Side-chain swaps in a minibinder against an IraD/Gp25-like protein

The target is an IraD/Gp25-like domain-containing protein from Pseudomonadota.

Target sequence: MTLGMNVTTGTAIADLEDHVRQSIADIITTPIGSRVMRREYGSLVPDLIDQPLNRTTVLRLYAATAAAIMRWEPRVKIAGIQMGFNAPAGATVEVKCSLLDADLTITVPVGSTA

Starting binder sequence: MSEKALKKVEKLLDKHGNNIPVDRMKELYDLFFEWNSKHYKIMQKIIKNAKKGDEKEGKKLMKKIEKNEEDFFKKLEKSVKKILSQ

Folding the sequences together gives this model.
Amino acid sequence: MTLGMNVTTGTAIADLEDHVRQSIADIITTPIGSRVMRREYGSLVPDLIDQPLNRTTVLRLYAATAAAIMRWEPRVKIAGIQMGFNAPAGATVEVKCSLLDADLTITVPVGSTA
Amino acid sequence: MSEKALKKVEKLLDKHGNNIPVDRMKELYDLFFEWNSKHYKIMQKIIKNAKKGDEKEGKKLMKKIEKNEEDFFKKLEKSVKKILSQ
């Protein structure tokens, strides 16, 4: 089964989008150095989200998110990154991007709601 | 972005980020967007070149990735320092 094929029984385009959503979420939430086979894989986001909320942290989260996606998911073109801080619900990273000319928005929980 | 380049960005932002006025943060976001846009264009060329197998062009394109990262950091550093000097 090939990606990009939209057969009646298969949703190959939707499957690709779901795979990319999982890929981006995995990249953002995986601490760099935590993978046995690929130590560079992941992002600095997990380390940064524990820090105090201020302008420095927001800029670092933006940079860390962009850098990680650009390296590990090159099939997307990033259109925007937004941080959401909904205390006590925790923190989210919203990524807007395009995949094969389709717009995709991924919201990744990166903090706890405790 | 390479691990070394990201550490440079982290140091710059850790030192100066809280001093950047809220109404000037868009200038920095625009630099990140420029970097991302150029990186994407280079990556599409790398993907096309991998199908051709041209090793010399592949090395040239990887150097363009590195140059884009260097240019981005220089622009970011310059912009932060300019904002803080005003």
């Amino acid at each position: 089964m090939t990606l990009g094929m939209n057969v009646t029984t298969g949703t190959a385009i939707a499957d690709l989008e779901d795979h990319v959503r999982q890929s981006i979420a995995d990249i953002i939430t995986t601490p760099i150095g935590s993978r046995v086979m690929r130590r560079e894989y992941g992002s600095l986001v997990p380390d940064l989200i524990d820090q105090p909320l201020n302008r420095t942290t927001v800029l670092r989260l933006y940079a860390a998110t962009a850098a990680a996606i650009m390296r590990w998911e090159p099939r997307v073109k990033i259109a925007g990154i937004q941080m959401g801080f909904n205390a006590p619900a925790g923190a989210t990273v919203e990524v807007k991007c395009s995949l094969l000319d389709a717009d995709l928005t991924i919201t990744v929980p990166v903090g706890s709601t405790a | 972005m390479s691990e070394k380049a990201l550490k440079k960005v982290e140091k710059l932002l850790d030192k100066h980020g809280n001093n950047i006025p809220v109404d000037r943060m868009k200038e920095l976001y625009d630099l990140f967007f420029e970097w991302n846009s150029k990186h994407y264009k280079i990556m599409q060329k790398i993907i096309k070149n991998a199908k051709k197998g041209d090793e010399k062009e592949g090395k040239k394109l990887m150097k363009k990735i590195e140059k884009n990262e260097e240019d981005f950091f220089k622009k970011l550093e310059k912009s932060v320092k300019k904002i803080l000097s005003q």

All structures and binding outcomes described here are computed predictions rather than measurements.

Trial 1. The swap G17S, in the binder's first helix, ranks far worse than the starting design, which remains the reference, meaning the best design so far. The glycine only grazes target R55 and T56, and with serine the binder cannot be placed reliably. The position may favor glycine's small size or backbone freedom, but there are no dependable new contacts to confirm this.

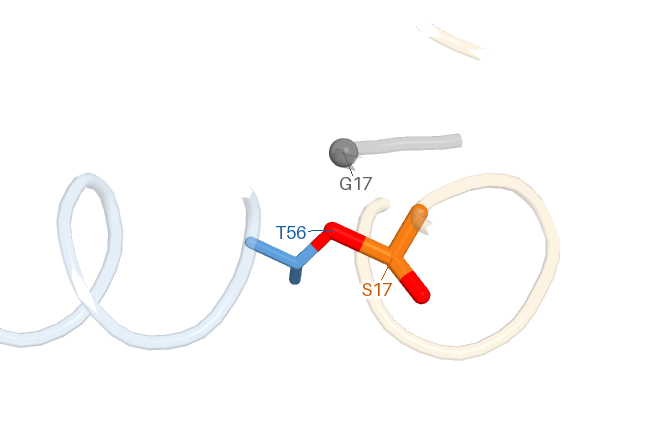
G17S beside target T56, with the old side chain in gray, the new one in orange and the target in blue. The close-ups each come from a single predicted structure, whose polar contacts are dashed; the text follows the consensus of the predictions, so the two can differ.

Trial 2. L13F, also in the first helix, is predicted to strengthen binding greatly. Like leucine, phenylalanine rests against target L59 and R60 and hydrogen bonds through its backbone to target T56. Elsewhere, binder F33 gains contact with target G80, while binder L28 leaves target L59 and binder N18 loses a hydrogen bond to target T56. The larger ring probably covers the same helical surface more fully. L13F is carried forward in the new reference.

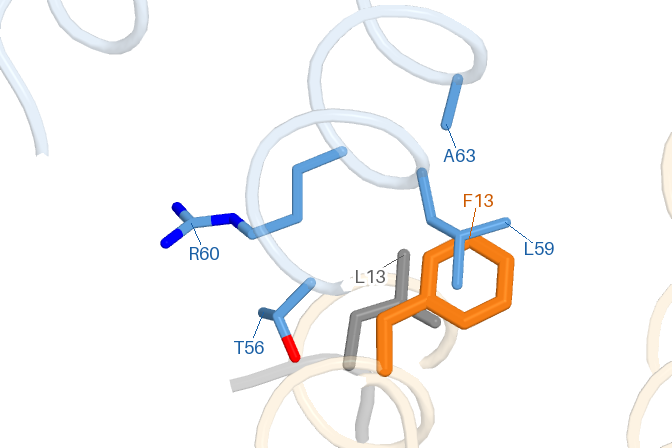
L13F with target T56, L59, R60 and A63.

Trial 3. With M25Q in its second helix, the binder comes out far behind in the prediction. Methionine nestles against target R55, V58 and L59, whereas glutamine trades that packing for a hydrogen bond to the R55 backbone. Binder F13 and N18 lose contacts too. A polar amide seems a poor substitute for a flexible, nonpolar chain on this patch, and M25 stays.

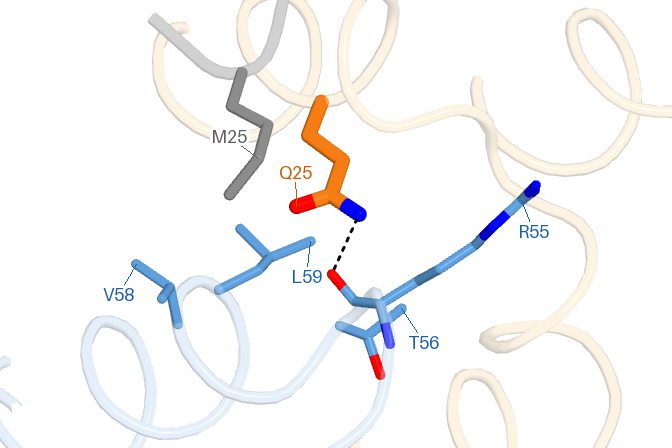
M25Q with target R55, T56, V58 and L59.

Trial 4. Y29F removes a hydroxyl group from the second helix, and the variant is predicted to bind far worse than the reference. The tyrosine lies against target Y62, but the phenylalanine variant yields no trustworthy arrangement of the complex. The hydroxyl may matter, although the contacts do not show why. The swap is dropped.

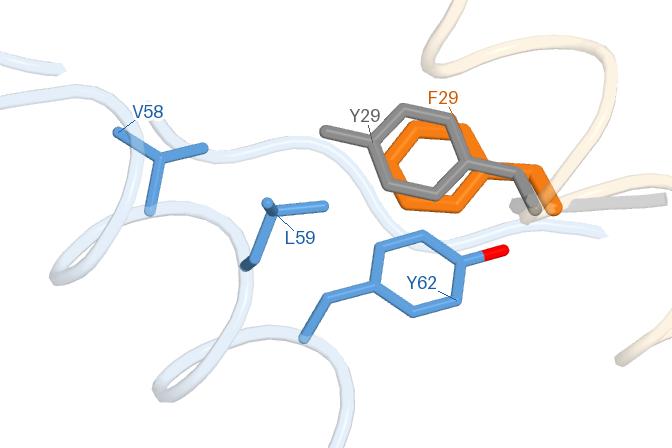
Y29F laid onto the earlier design's pose, with target V58, L59 and Y62.

Trial 5. E10L, in the first helix, ranks better than the reference. Glutamate forms a salt bridge with target R60; leucine instead packs against that arginine and hydrogen bonds to it through the binder backbone. Binder L6 gains target A63 and A67, although binder D14 loses its own bridge to R60 and binder F33 slips off target A79 and G80. Exposed salt bridges compete with water, so nonpolar packing along the arginine and its helix may be worth more here. The reference becomes E10L+L13F.

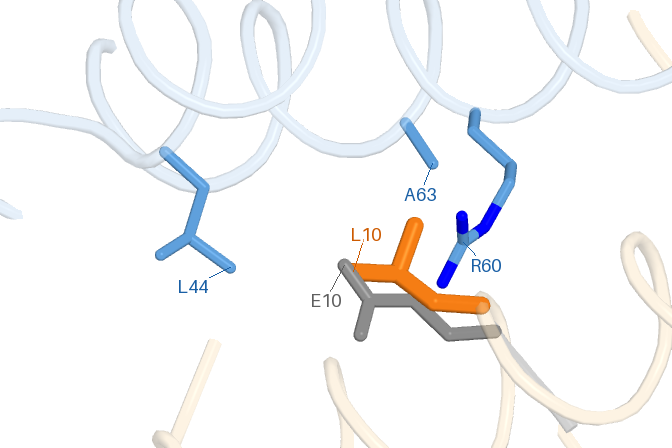
E10L with target L44, R60 and A63.

Trial 6. The second-helix swap F33L comes out ahead in the prediction. In the reference, phenylalanine only skims I78 and A79 on a target strand, while leucine settles against both. The smaller, branched side chain apparently fits this surface more easily than a rigid ring does. The reference is now E10L+L13F+F33L.

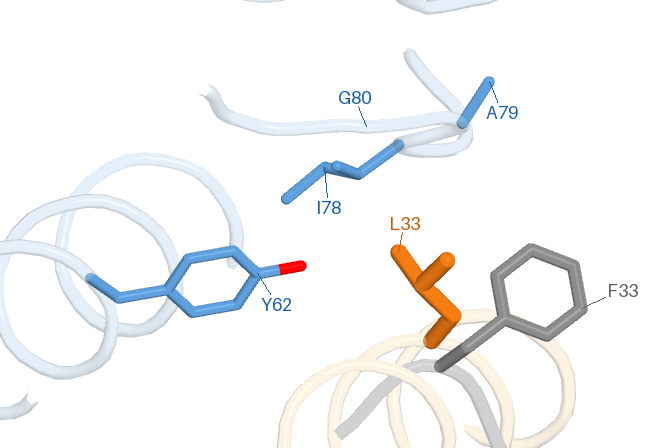
F33L with target Y62, I78, A79 and G80.

Trial 7. L6V shortens a side chain early in the first helix and ranks about level with the reference. Leucine touches target A63 and A67, and valine retains only A67. Reaching A63 from this position therefore seems to add little. The reference keeps L6.

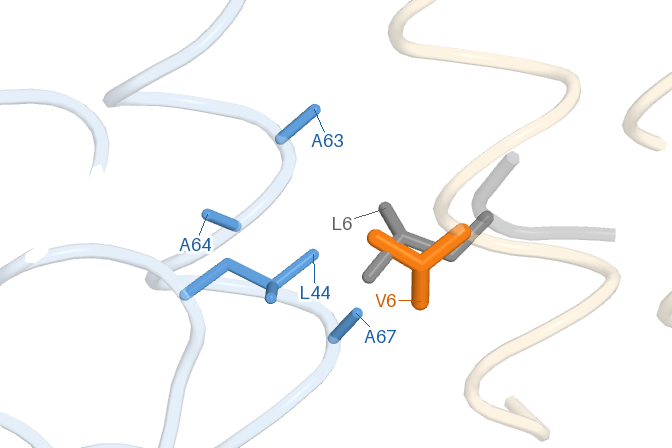
L6V with target L44, A63, A64 and A67.

Trial 8. Y29L, in the second helix, is predicted to weaken binding. Tyrosine in the current reference spans target L59 and Y62, but leucine reaches only Y62. The reduced coverage may contribute, though ring size cannot be the whole explanation, since phenylalanine also fares poorly here. Y29 is retained.

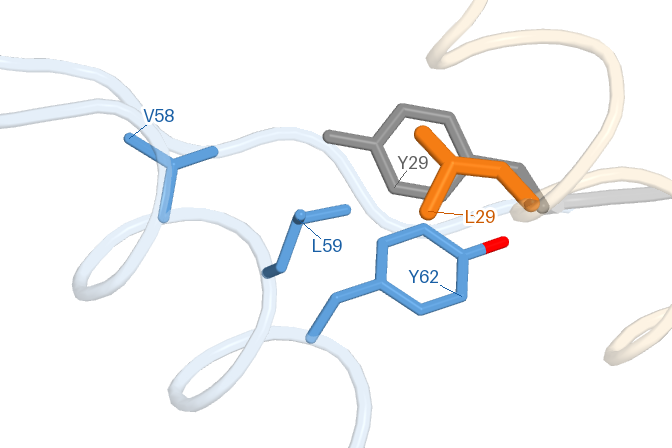
Y29L with target V58, L59 and Y62.

Trial 9. N36G removes a side chain from the second helix, leaving predicted binding about the same. Asparagine lies against target M70 and I78 and hydrogen bonds to the I78 backbone, while glycine keeps just a faint contact with M70. A hydrogen bond can look valuable yet contribute little, perhaps because its partners must first give up bonds to water. The reference is unchanged.

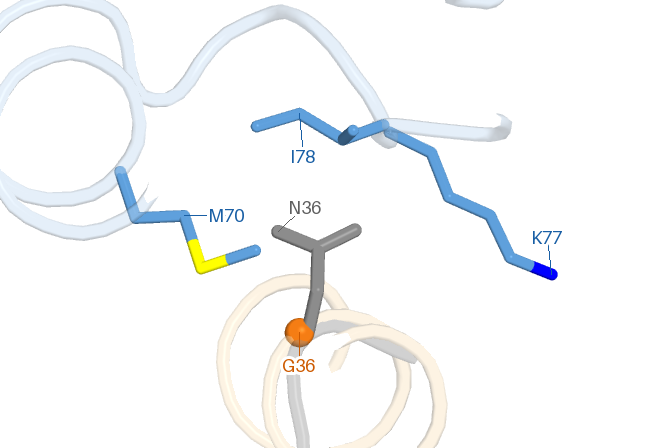
N36G with target M70, K77 and I78.

Trial 10. N18L, near the end of the first helix, ranks far worse than the reference. Asparagine sits against target N54 and joins target R55 and T56 through hydrogen bonds involving the backbones of both proteins. With leucine, the prediction finds no reliable placement for the binder. A likely reason is that a nonpolar side chain cannot satisfy the backbone groups exposed at the start of the target helix. N18 stays.

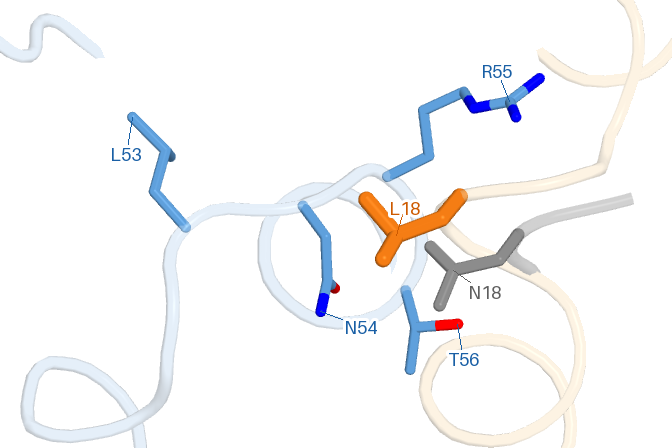
N18L laid onto the earlier design's pose, with target L53, N54, R55 and T56.

Trial 11. N18K, at the same position, comes out roughly even in the prediction. Lysine preserves the bonds from the binder backbone to target R55 and T56, but gives up those to the target backbone and the packing on target N54. Binder F13 also loses its bond to T56. Asparagine's full network thus appears dispensable when another polar residue takes its place. The swap is not carried forward.

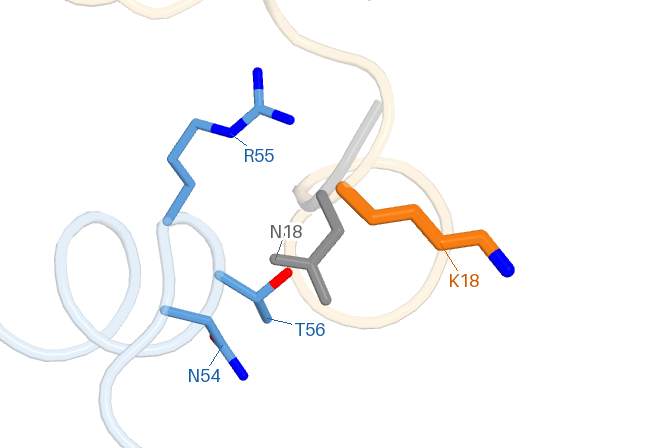
N18K with target N54, R55 and T56.

Trial 12. The N18D variant is predicted to bind about as well as the reference, which stays as it is. Aspartate, close to asparagine in shape, keeps the contact with target N54 and the bonds from the binder backbone to target R55 and T56. It also bonds to both the backbone and side chain of T56. Since either charge is tolerated and leucine is not, polarity seems to matter more than the sign of the charge.

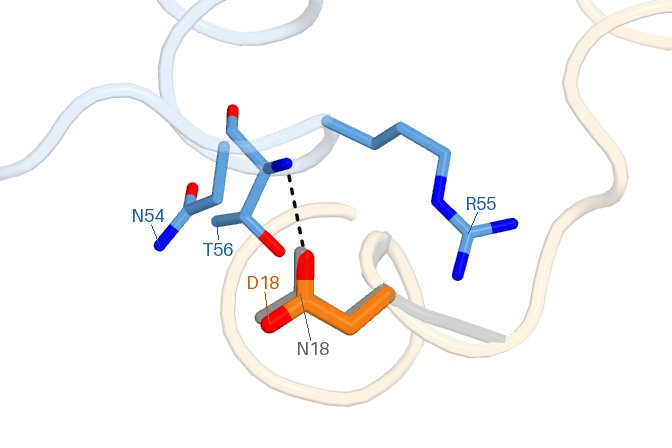
N18D with target N54, R55 and T56.

Trial 13. G17E, in the first helix, comes out behind in the prediction. Glycine lightly brushes target R55, T56 and L59, and glutamate makes similarly faint contact with target N54 and T56. Binder L10 and F13 lose their backbone hydrogen bonds, although binder D14 and L28 regain target R60 and L59, respectively. Adding a side chain may shift how the helix sits, but bulk alone does not explain the heavier penalty for serine in the starting design. G17 is kept.

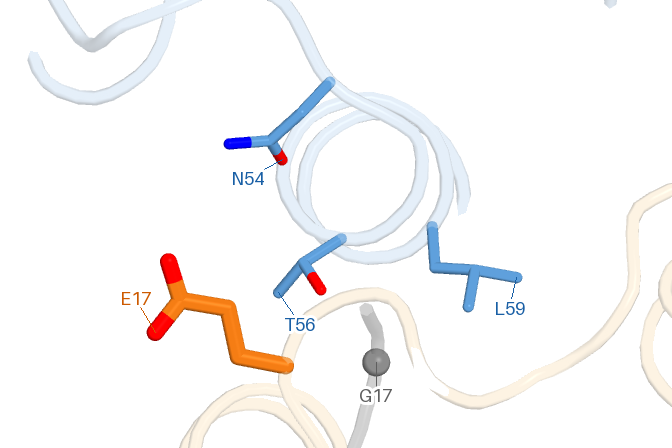
G17E with target N54, T56 and L59.

Trial 14. N19Q, at the end of the first helix, makes no appreciable difference to the ranking. Both amides have only marginal contact with target R55, so the extra length presumably finds nothing to grip or disturb. The reference keeps N19.

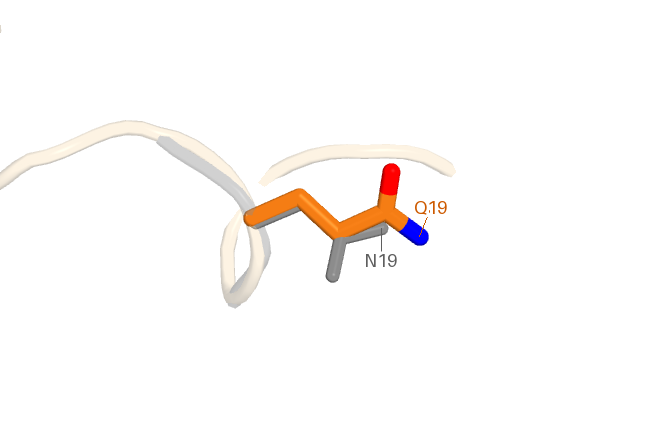
N19Q, with no target residue close enough to be drawn.

Trial 15. With L6Y in the first helix, the binder is predicted to bind worse. Leucine contacts target A63 and A67; tyrosine keeps A67, loses A63 and adds target L44 and A64. Given that valine is tolerated without reaching A63, the bulky ring or its polar hydroxyl is the likelier problem, despite the wider reach. The swap is set aside.

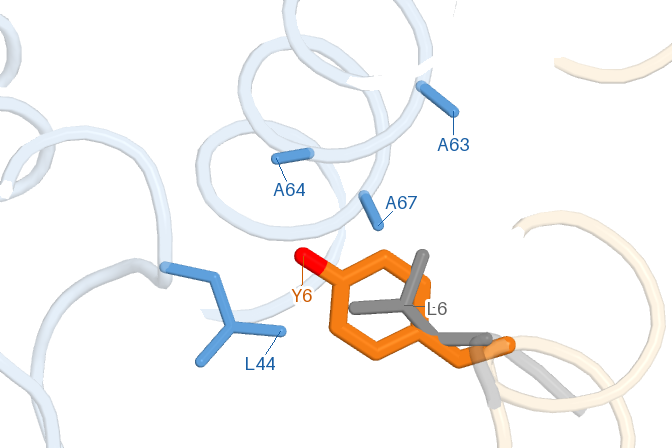
L6Y with target L44, A63, A64 and A67.

Trial 16. S37D puts a negative charge on the second helix and ranks about the same as the reference. Serine scarcely reaches target K77, whereas aspartate forms a salt bridge with it. The attraction may be offset by the cost of drawing both charges partly out of water. S37 remains.

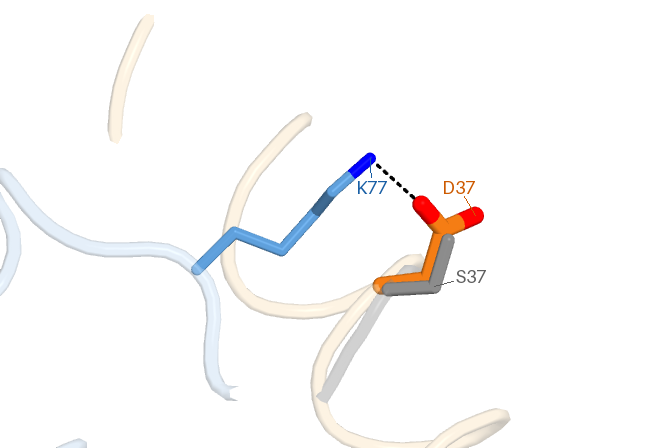
S37D with target K77.

Trial 17. M43V, farther along the second helix, leaves predicted binding essentially unchanged. Methionine leans on P74 in a target loop, which the shorter valine hardly reaches. This contact at the edge of the interface appears to matter much less than those of binder M25. The reference keeps M43.

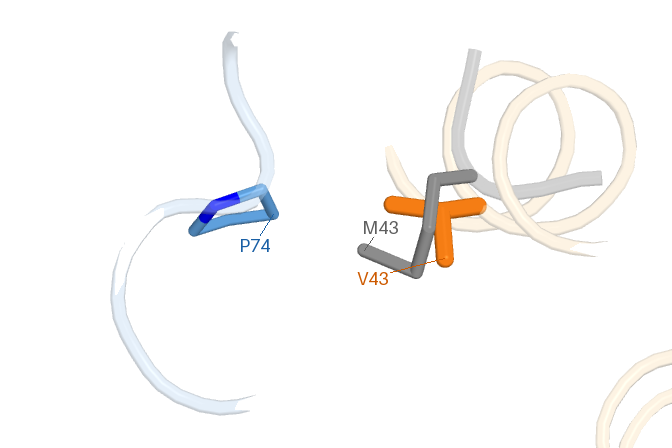
M43V with target P74.

Trial 18. The second-helix swap N36Y is predicted to weaken binding. Tyrosine keeps asparagine's packing on target M70 and I78, adds target A66, and hydrogen bonds to target Y62 in place of the I78 backbone. Meanwhile, binder L33 loses I78 and binder M43 loses target P74. Because glycine is tolerated here, the missing bond is an unlikely cause; the large ring more plausibly pushes its neighbors out of position. N36 stays.

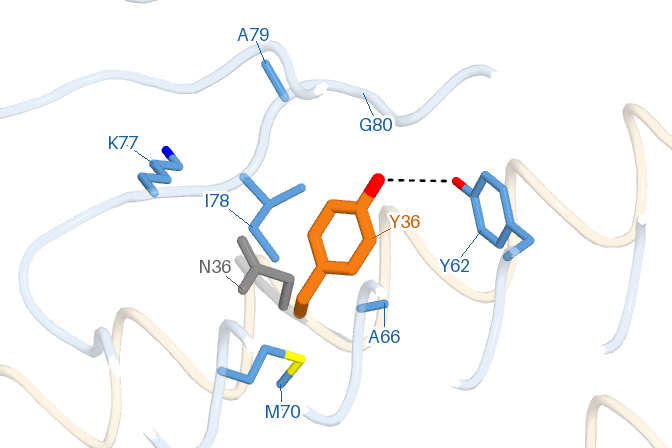
N36Y with target residues including Y62, A66, M70 and I78.

Trial 19. Y29V, in the second helix, ranks worse than the reference and is dropped. Like leucine, valine holds on to target Y62 but loses target L59, and binder M25 also comes away from target V58. Taken together, the swaps at this position suggest that tyrosine's reach and its hydroxyl both contribute.

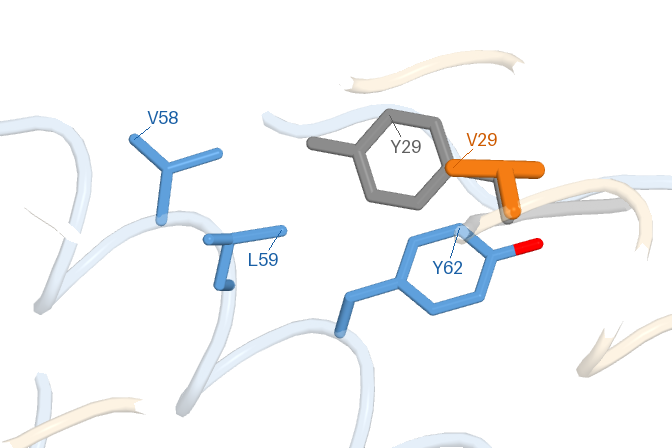
Y29V with target V58, L59 and Y62.

The best design overall is E10L+L13F+F33L. It ranks far better than the starting design, and its interface is predicted with confidence.

Final binder sequence: MSEKALKKVLKLFDKHGNNIPVDRMKELYDLFLEWNSKHYKIMQKIIKNAKKGDEKEGKKLMKKIEKNEEDFFKKLEKSVKKILSQ

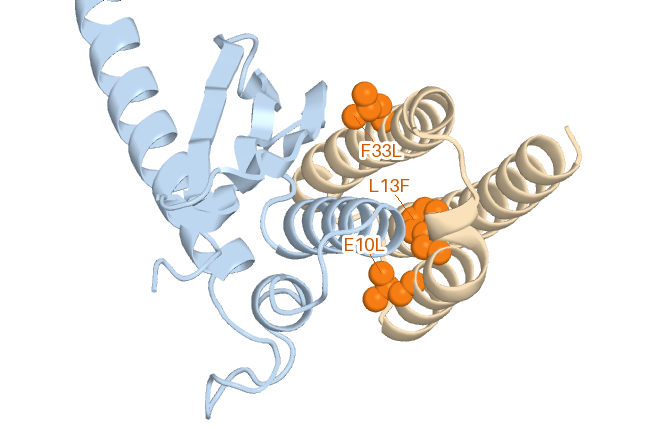
The whole final complex, with the target in pale blue, the binder in pale orange and the side chains that differ from the start as orange spheres.

Against this target, the predictions favor well-fitted, largely nonpolar packing along the helix that begins at R55 and on the neighboring strand. On the binder, that means phenylalanine at 13 over target L59 and R60, leucine at 10 against R60, and leucine at 33 on target I78 and A79. They also favor keeping methionine at 25 against target R55, V58 and L59, and tyrosine at 29 across target L59 and Y62. Where the binder meets the start of the target helix, they prefer glycine at 17 and a polar residue at 18, with asparagine, aspartate and lysine ranking alike.

Smaller residues at binder positions 6, 36 and 43 are each tolerated, while a longer amide at 19 or a salt bridge from 37 brings no predicted gain. The changes to avoid, according to the predictions, are serine or glutamate at 17, leucine at 18, glutamine at 25, phenylalanine, leucine or valine at 29, and a bulky tyrosine at 6 or 36, even though it touches more of the target.